Engineer: The target is a blue (type 1) copper domain-containing protein, with this sequence: MKRLLSFSASVALLAACGGGGTSTPAETLPTGATVIKAVQSLRFDAKTYGPFAAGDIVIGYKNEDSVRHTLIIAKDNTKVPNFKLVIGQNGAVDSGTVTLDAGTYTLLCDVPGHSNMKATLTVE

The starting minibinder is: SEAELQAFYNAYNQIYERMSARIERERQQRGQPPLGQQSEEEERRDNRRIERELKRELRRRYPYYYYRLMQ

This is the structural model for those sequences.
Amino acid sequence: MKRLLSFSASVALLAACGGGGTSTPAETLPTGATVIKAVQSLRFDAKTYGPFAAGDIVIGYKNEDSVRHTLIIAKDNTKVPNFKLVIGQNGAVDSGTVTLDAGTYTLLCDVPGHSNMKATLTVE
Amino acid sequence: SEAELQAFYNAYNQIYERMSARIERERQQRGQPPLGQQSEEEERRDNRRIERELKRELRRRYPYYYYRLMQ
């Protein structure tokens, strides 16, 4: 489970334009991974992702919004265990690998108040 | 507008931080592990409490953005 960012001074990170003042390096996204973006108005950047081949899927996640977001995966109201990405501020990135069988999944943000932030992920 | 959306986000973050600090204090007073070390059930309960406060305050203060973004 990834640590939720609670930096009240995360504002300084706007230095994201220069990156200079803080000592916290941004993570990089895997080359060639599918990148999902959290965007303004508490939304993902698409309503549907995929199809992905069943098995190990590498997912990148980028924050293009101004608030914190997470990414979890569910099927039939059951959370896929051991997978959660966290992007704490604008410009943050995260990535991970999840193993999925063929099927239709829901992508969700589990931040309180973001329950309408949903998308479909298809695996074949 | 962009300025109003930013004001909404600022209010959201302030309420979230205030509630998180309150819950953290309550957990400490009860001898419970800090936030980040909750069971899944405890996390859902704490998240529902935060969500109720967010909805209550943001619906009152920023009804337009509350309706568009959180409903």

Analyst: The structures and binding effects here, however plausible, are computed rather than measured.

Engineer: The first trial makes L69F and Q71G in the binder. L69, in helix 3, rests against target S41 and L42, while Q71's backbone hydrogen-bonds to target N116. What is your verdict: a help, a hindrance, or neither?

Analyst: A predicted help, so this becomes the parent for further replacements. F69 keeps both contacts and adds a backbone hydrogen bond to target R43, and G71 retains the N116 bond. The ring may cover L42 better, though either replacement could be responsible.

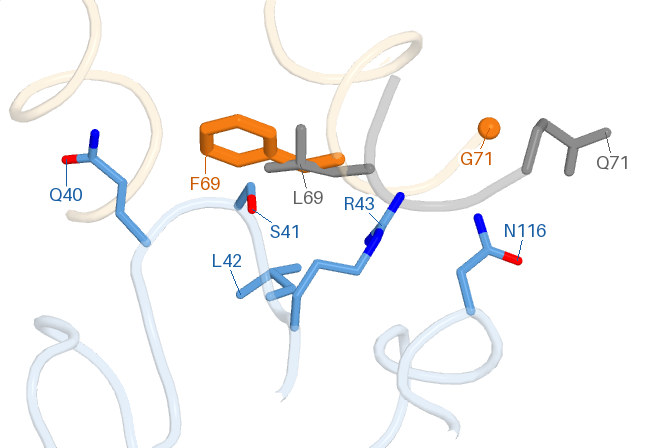
L69F and Q71G are shown near target S41, L42, R43 and N116, with old side chains gray, new ones orange and target residues blue. Dashes in these pictures mark polar contacts in a single prediction; the description keeps to bonds found in a majority of the models.

Engineer: E17D and E24L replace helix 1 glutamates that have no lasting target contact. Does this variant hold on as well as the parent?

Analyst: Yes, and it is predicted to hold far better, becoming the new parent. D17 forms a salt bridge with target R68, while L24 stays unengaged. Binder Y12 and Y16 now meet target V67 and R68 respectively, and binder N13 bonds to target S66's backbone, although binder Y9 leaves target L42. The shorter acid may seat the helix better, but L24 could also contribute.

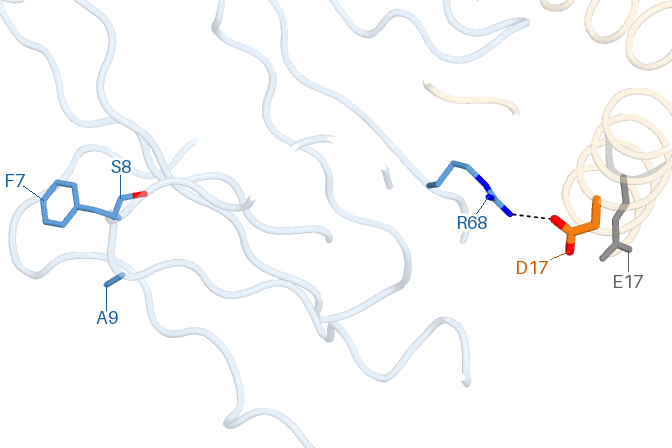
E17D is shown with target F7, S8, A9 and R68.

Engineer: Good or bad for binding: N13Q, L35Q and F69I? N13 bonds to target S66, loop residue L35 has no regular partner, and F69 covers target S41 and L42.

Analyst: Bad, by a large predicted margin, so the parent stays. Q13 only grazes target V67, Q35 remains free, and I69 keeps the ring's partners. Binder Y12, Y16 and D17 lose their newly gained contacts, suggesting that a longer amide at 13 unsettles helix 1.

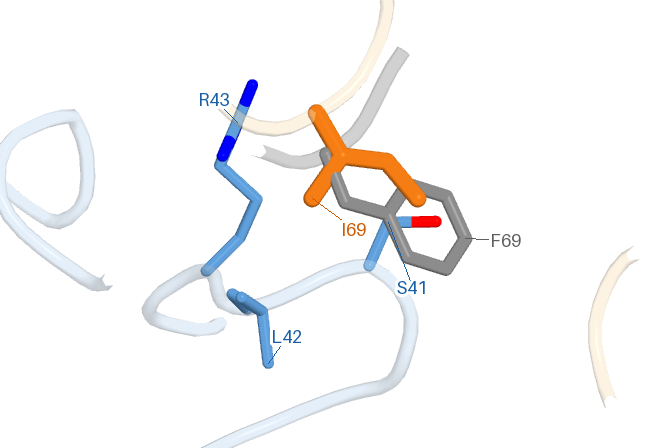
F69I is shown with target S41, L42 and R43.

Engineer: Next, F69I comes with E51D. E51, in helix 2, lies against target P112 and G113. Is this an improvement?

Analyst: No, a large predicted regression. D51 hydrogen-bonds to G113's backbone and I69 still meets target S41 and L42, but the binder shifts, breaking its N13 bond to target S66. Isoleucine branches close to the backbone and may substitute poorly for a flat ring, though its effect isn't isolated.

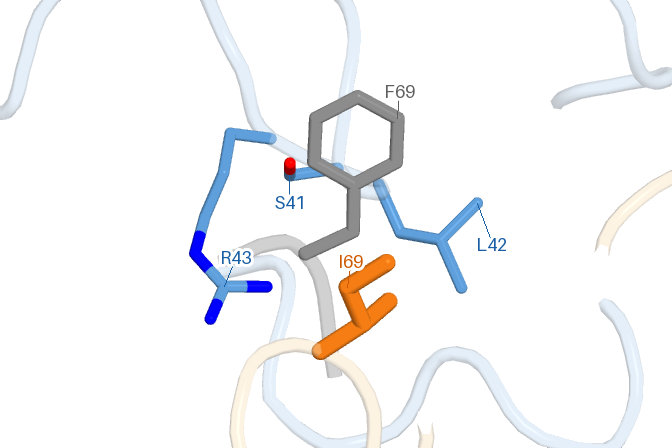
F69I appears beside target S41, L42 and R43.

Engineer: D17P with E51D changes the acid paired with target R68 and the one against target P112 and G113. Help, hindrance, or neither?

Analyst: A severe hindrance in the prediction. The variant has no reliable placement, so its contacts are unknown. Proline removes the charge and lacks the backbone NH that a helix uses for hydrogen bonding, both plausible costs.

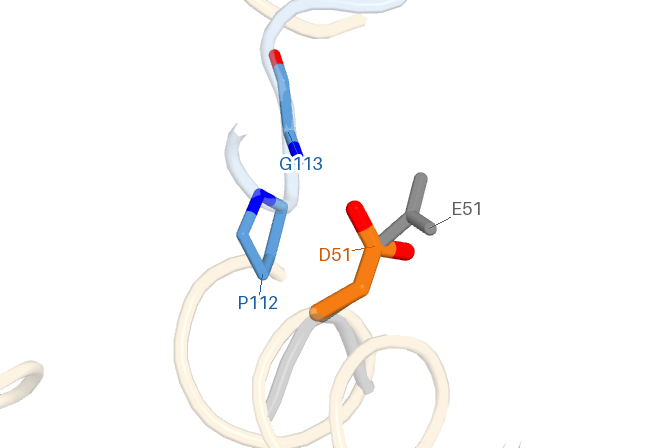
E51D is shown near target P112 and G113, with the variant laid onto the parent's pose.

Engineer: Q6R replaces a glutamine that just brushes target S66, and F69L replaces the ring on target S41 and L42. Does the binder hold on as well?

Analyst: No, it is expected to hold less well. R6 finds no steady partner, and L69 keeps the ring's neighbours. The binder moves, and its Y12 leaves target V67. This fits a preference for phenylalanine at 69, although R6 may share the blame.

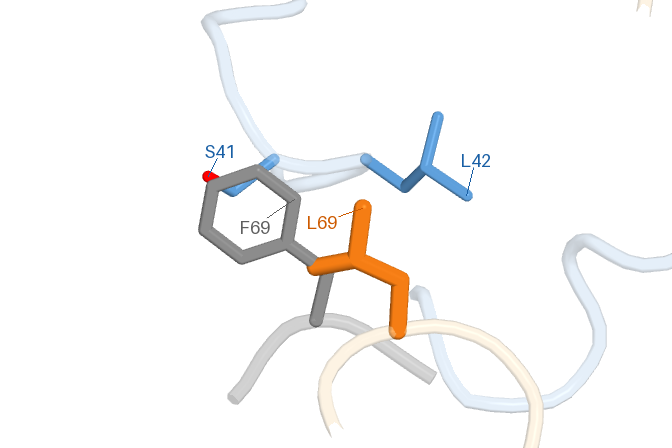
F69L is shown with target S41 and L42.

Engineer: Good or bad: E43W and F69A? In this parent, E43 sits near the like-charged target D110, and F69 covers target S41 and L42.

Analyst: Very bad, as modelled. In a shifted pose, W43 lies against target A16, C17 and D110 and hydrogen-bonds to the backbones of target L13 and A16. A69 still touches S41 and L42, but a methyl group buries little surface. Tryptophan's added contacts may fail to compensate, or may themselves draw the binder out of place.

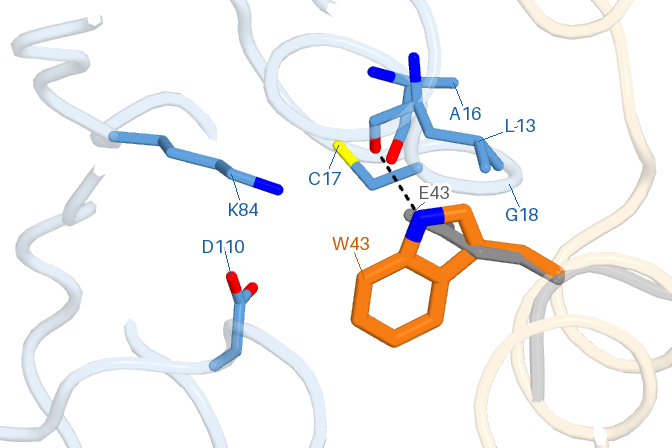
E43W is shown with target L13, A16, C17, K84 and D110, with the old binder laid onto the new pose.

Engineer: G36P and Q38R alter loop positions without stable target contacts, and G71H alters the terminal residue, whose backbone bonds to target N116. Does binding improve?

Analyst: Yes, a predicted improvement, and all three carry forward into the new parent. P36 and R38 remain unengaged, and H71 keeps the same bond. The contacts don't explain the gain, though proline might stiffen the loop.

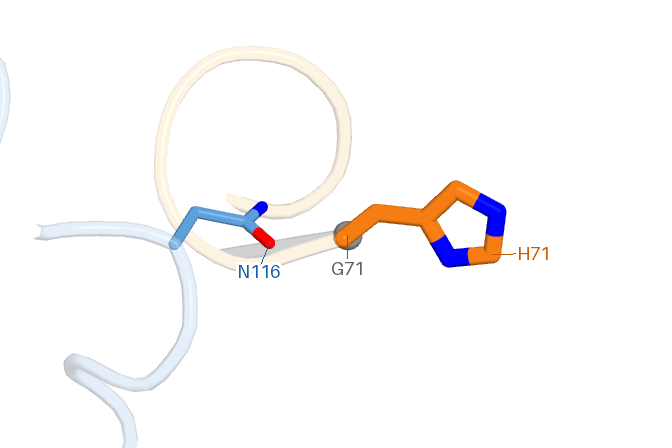
G71H is shown with target N116.

Engineer: What is your verdict on N13I and H71Q? N13 bonds to target S66's backbone, and H71's backbone to target N116.

Analyst: A major predicted hindrance. Q71 keeps its bond and adds one to target R43, but I13 has no lasting contact. Binder Y9, Y12 and Y16 lose target Q40, V67 and R68 respectively. Isoleucine's side chain cannot hydrogen-bond, so helix 1 probably loses an anchor.

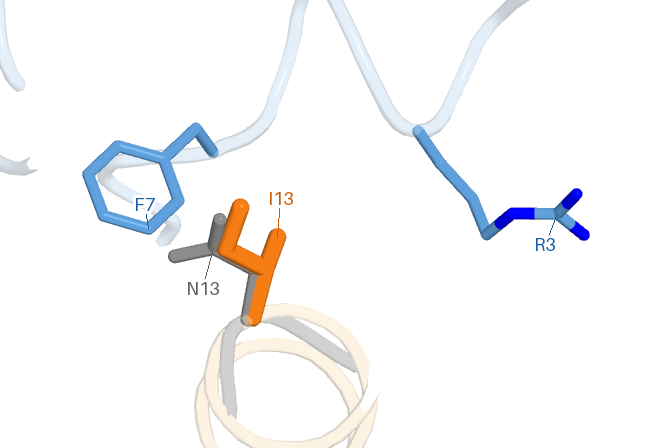
N13I is shown with target R3 and F7, with the old binder laid onto the new pose.

Engineer: D17E lengthens the acid paired with target R68, and L54I reshapes a side chain resting on target P112. Is the hold as good as before?

Analyst: No, the computed hold is far weaker. I54 still meets P112, but E17 loses the salt bridge, and binder Y9 loses its bond to target S41. The starting glutamate also lacks that bridge, so length seems to matter as well as charge. L54I may add its own cost.

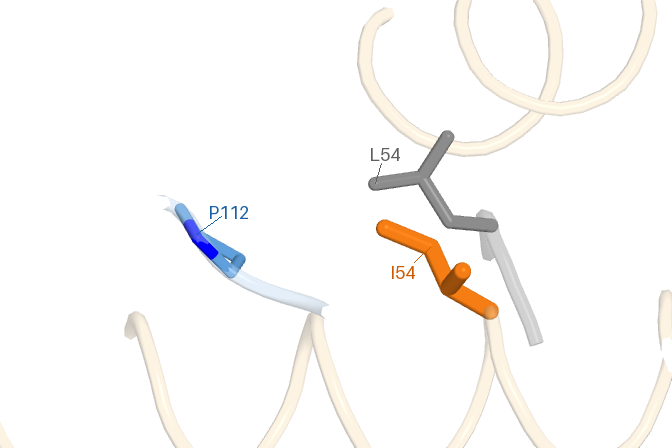
L54I is shown with target P112.

Engineer: Good or bad: L5Q and R68Y? L5 leans on target Q40, and the binder's own R68 skims target R43.

Analyst: Bad, with a large predicted loss. Q5 hydrogen-bonds to Q40 and Y68 makes a backbone bond to R43, so the contacts offer no clear explanation. Perhaps an exposed hydrogen bond, competing with water, is worth less than leucine's packing.

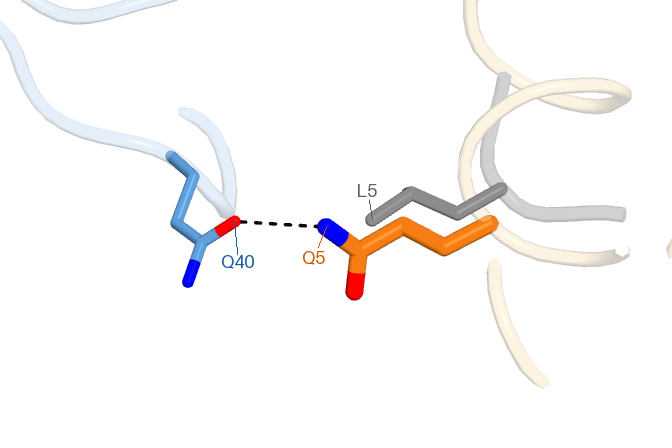
L5Q is shown with target Q40.

Engineer: Y16 lies against target R68 and P112. F69 covers target S41 and L42, with a backbone bond to target R43. Are Y16A and F69H an improvement?

Analyst: No, a steep predicted regression, with no dependable bound arrangement. Alanine removes a broad packing surface and histidine is more polar than phenylalanine, so the pair may weaken separate patches at once.

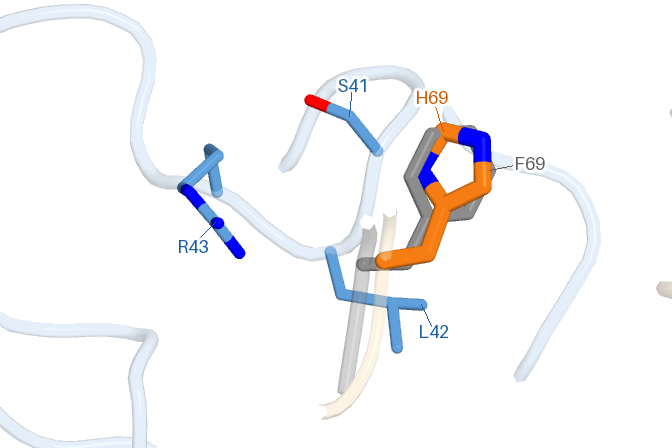
F69H is shown near target S41, L42 and R43, with the variant laid onto the parent's pose.

Engineer: N13L, E40D and F69I change the residues that bond to target S66, graze target K79 and cover target L42, respectively. Help, hindrance, or neither?

Analyst: A large hindrance, by prediction. L13 trades the S66 bond for contact with target V67, D40 is unengaged, and I69 keeps the ring's partners. Binder Y9, Y12 and Y16 lose packing, as with N13I, which suggests that a hydrophobic contact cannot replace asparagine's bond.

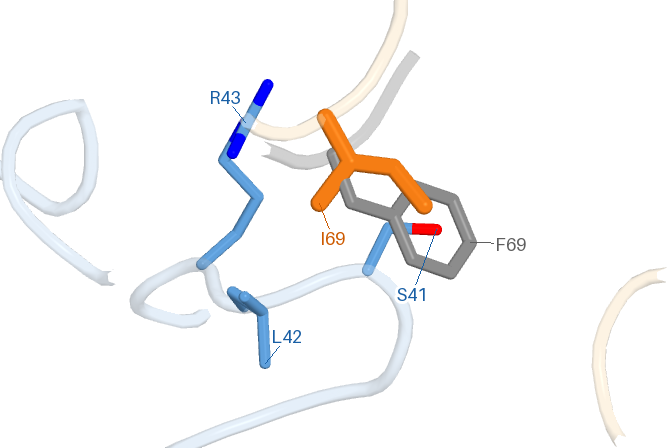
F69I is drawn alongside target S41, L42 and R43.

Engineer: Y9 nestles among target Q40, D65, S66 and V67, hydrogen-bonding to D65 and target S41's backbone, while N13 bonds to S66. With Y9S and N13Y, does the binder hold as well?

Analyst: No, its predicted hold is much poorer, and no trustworthy pose emerges. Serine is probably too short to bridge those target loops, while tyrosine at 13 may crowd the interface.

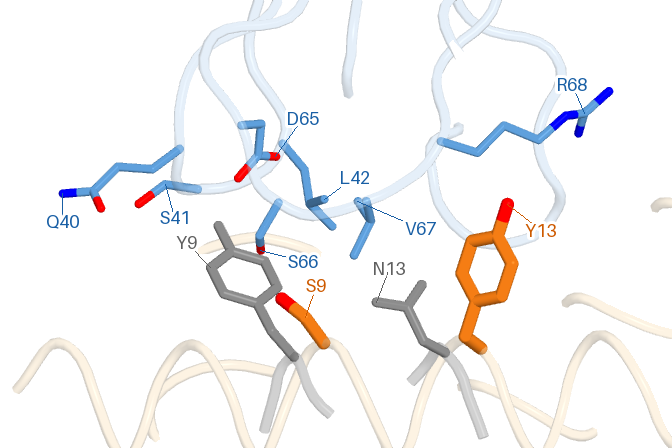
Y9S and N13Y are shown with target Q40 through L42 and D65 through R68.

Engineer: Good or bad: Y9H and E51I? Y9 links target S41 and D65, and E51 rests on target P112 and G113.

Analyst: Very bad in the prediction, and the placement is too uncertain to assign contacts. Histidine keeps a ring but probably cannot reach as tyrosine's hydroxyl does. Isoleucine at 51 may also suit the polar backbone around G113 poorly.

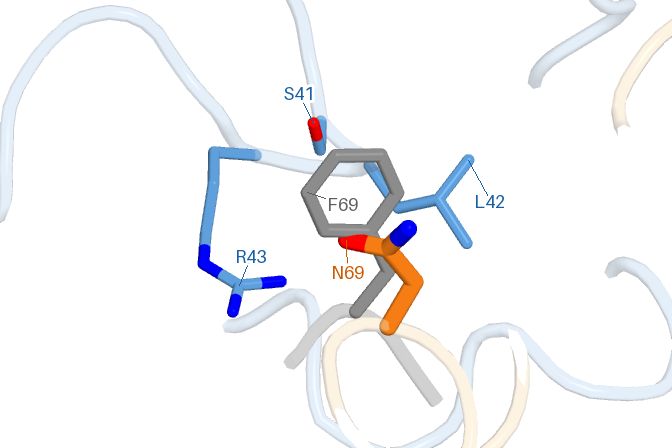
F69N is shown with target S41, L42 and R43.

Engineer: Before that Y9H and E51I trial in the order of testing comes Y16E with F69N, on the same parent. Y16 contacts target R68 and P112, and F69 target S41, L42 and R43. Is that pair an improvement?

Analyst: No, a large predicted regression. E16 forms a salt bridge with target R68 but leaves P112, and N69 keeps only L42. Binder N13 also loses target S66. A new charge pair apparently cannot repay the loss of both aromatic surfaces. As with Y9H and E51I, the parent stays.

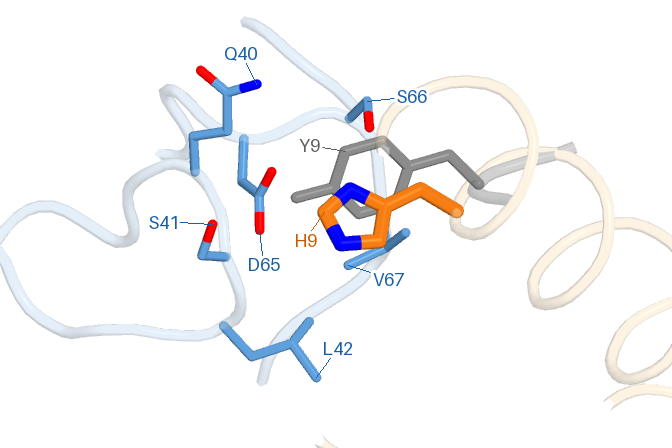
Y9H is shown with target Q40, S41, D65, S66 and V67.

Engineer: What is your verdict on E40D, F69I and M70F? E40 brushes target K79, F69 covers target S41 and L42, and M70 rests on target G113.

Analyst: A strong predicted hindrance. D40 has no steady partner, I69 lacks the bond to target R43, and F70 moves to L42, with a backbone bond to target N116. Binder H71 loses N116 and binder Y9 loses target D65. A ring at 70 may displace its neighbours, though every variant with I69 fares badly.

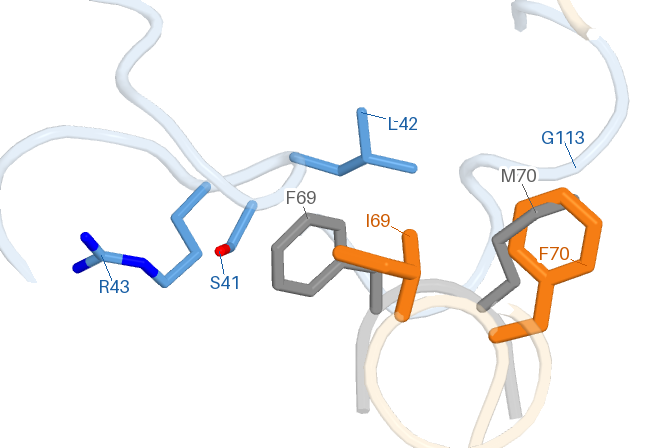
F69I and M70F are shown with target S41, L42, R43 and G113.

Engineer: Which design is best overall?

Analyst: The one carrying E17D, E24L, G36P, Q38R, L69F and Q71H. It has a confidently modelled interface and is predicted to bind far better than the start: SEAELQAFYNAYNQIYDRMSARILRERQQRGQPPLPQRSEEEERRDNRRIERELKRELRRRYPYYYYRFMH

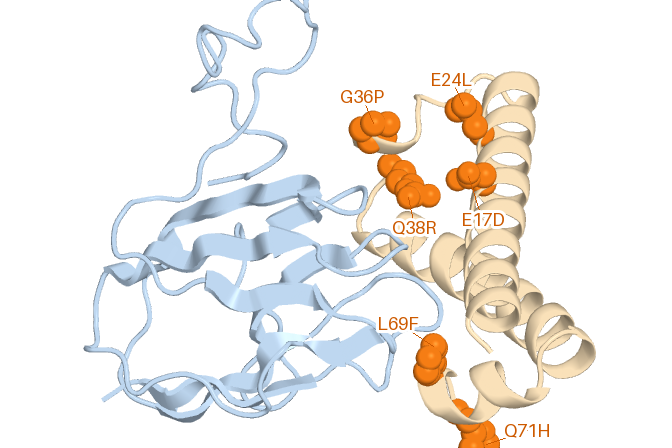
The final complex shows the target in pale blue and the binder in pale orange, with side chains that differ from the start as orange spheres.

Engineer: What does this target want from a binder?

Analyst: On helix 1, the predictions favor leucine at 5 against target Q40, tyrosine at 9 bridging target S41 and D65, and tyrosines at 12 and 16 against target V67, H114, R68 and P112. They also favor short polar side chains there: asparagine at 13 for target S66's backbone and aspartate at 17 for target R68.

Binder N47, I50, E51, L54 and M70 surround target P112 and G113, while binder E43 pairs with target K84. Phenylalanine is favored at 69, over target S41 and L42, and position 71 reaches target N116 through its backbone with various side chains.

Because the replacements come in groups, individual preferences remain inferences. Still, the predictions argue against removing those aromatic rings, enlarging residues 13 or 17, putting proline in helix 1, or trading packing for an extra polar contact.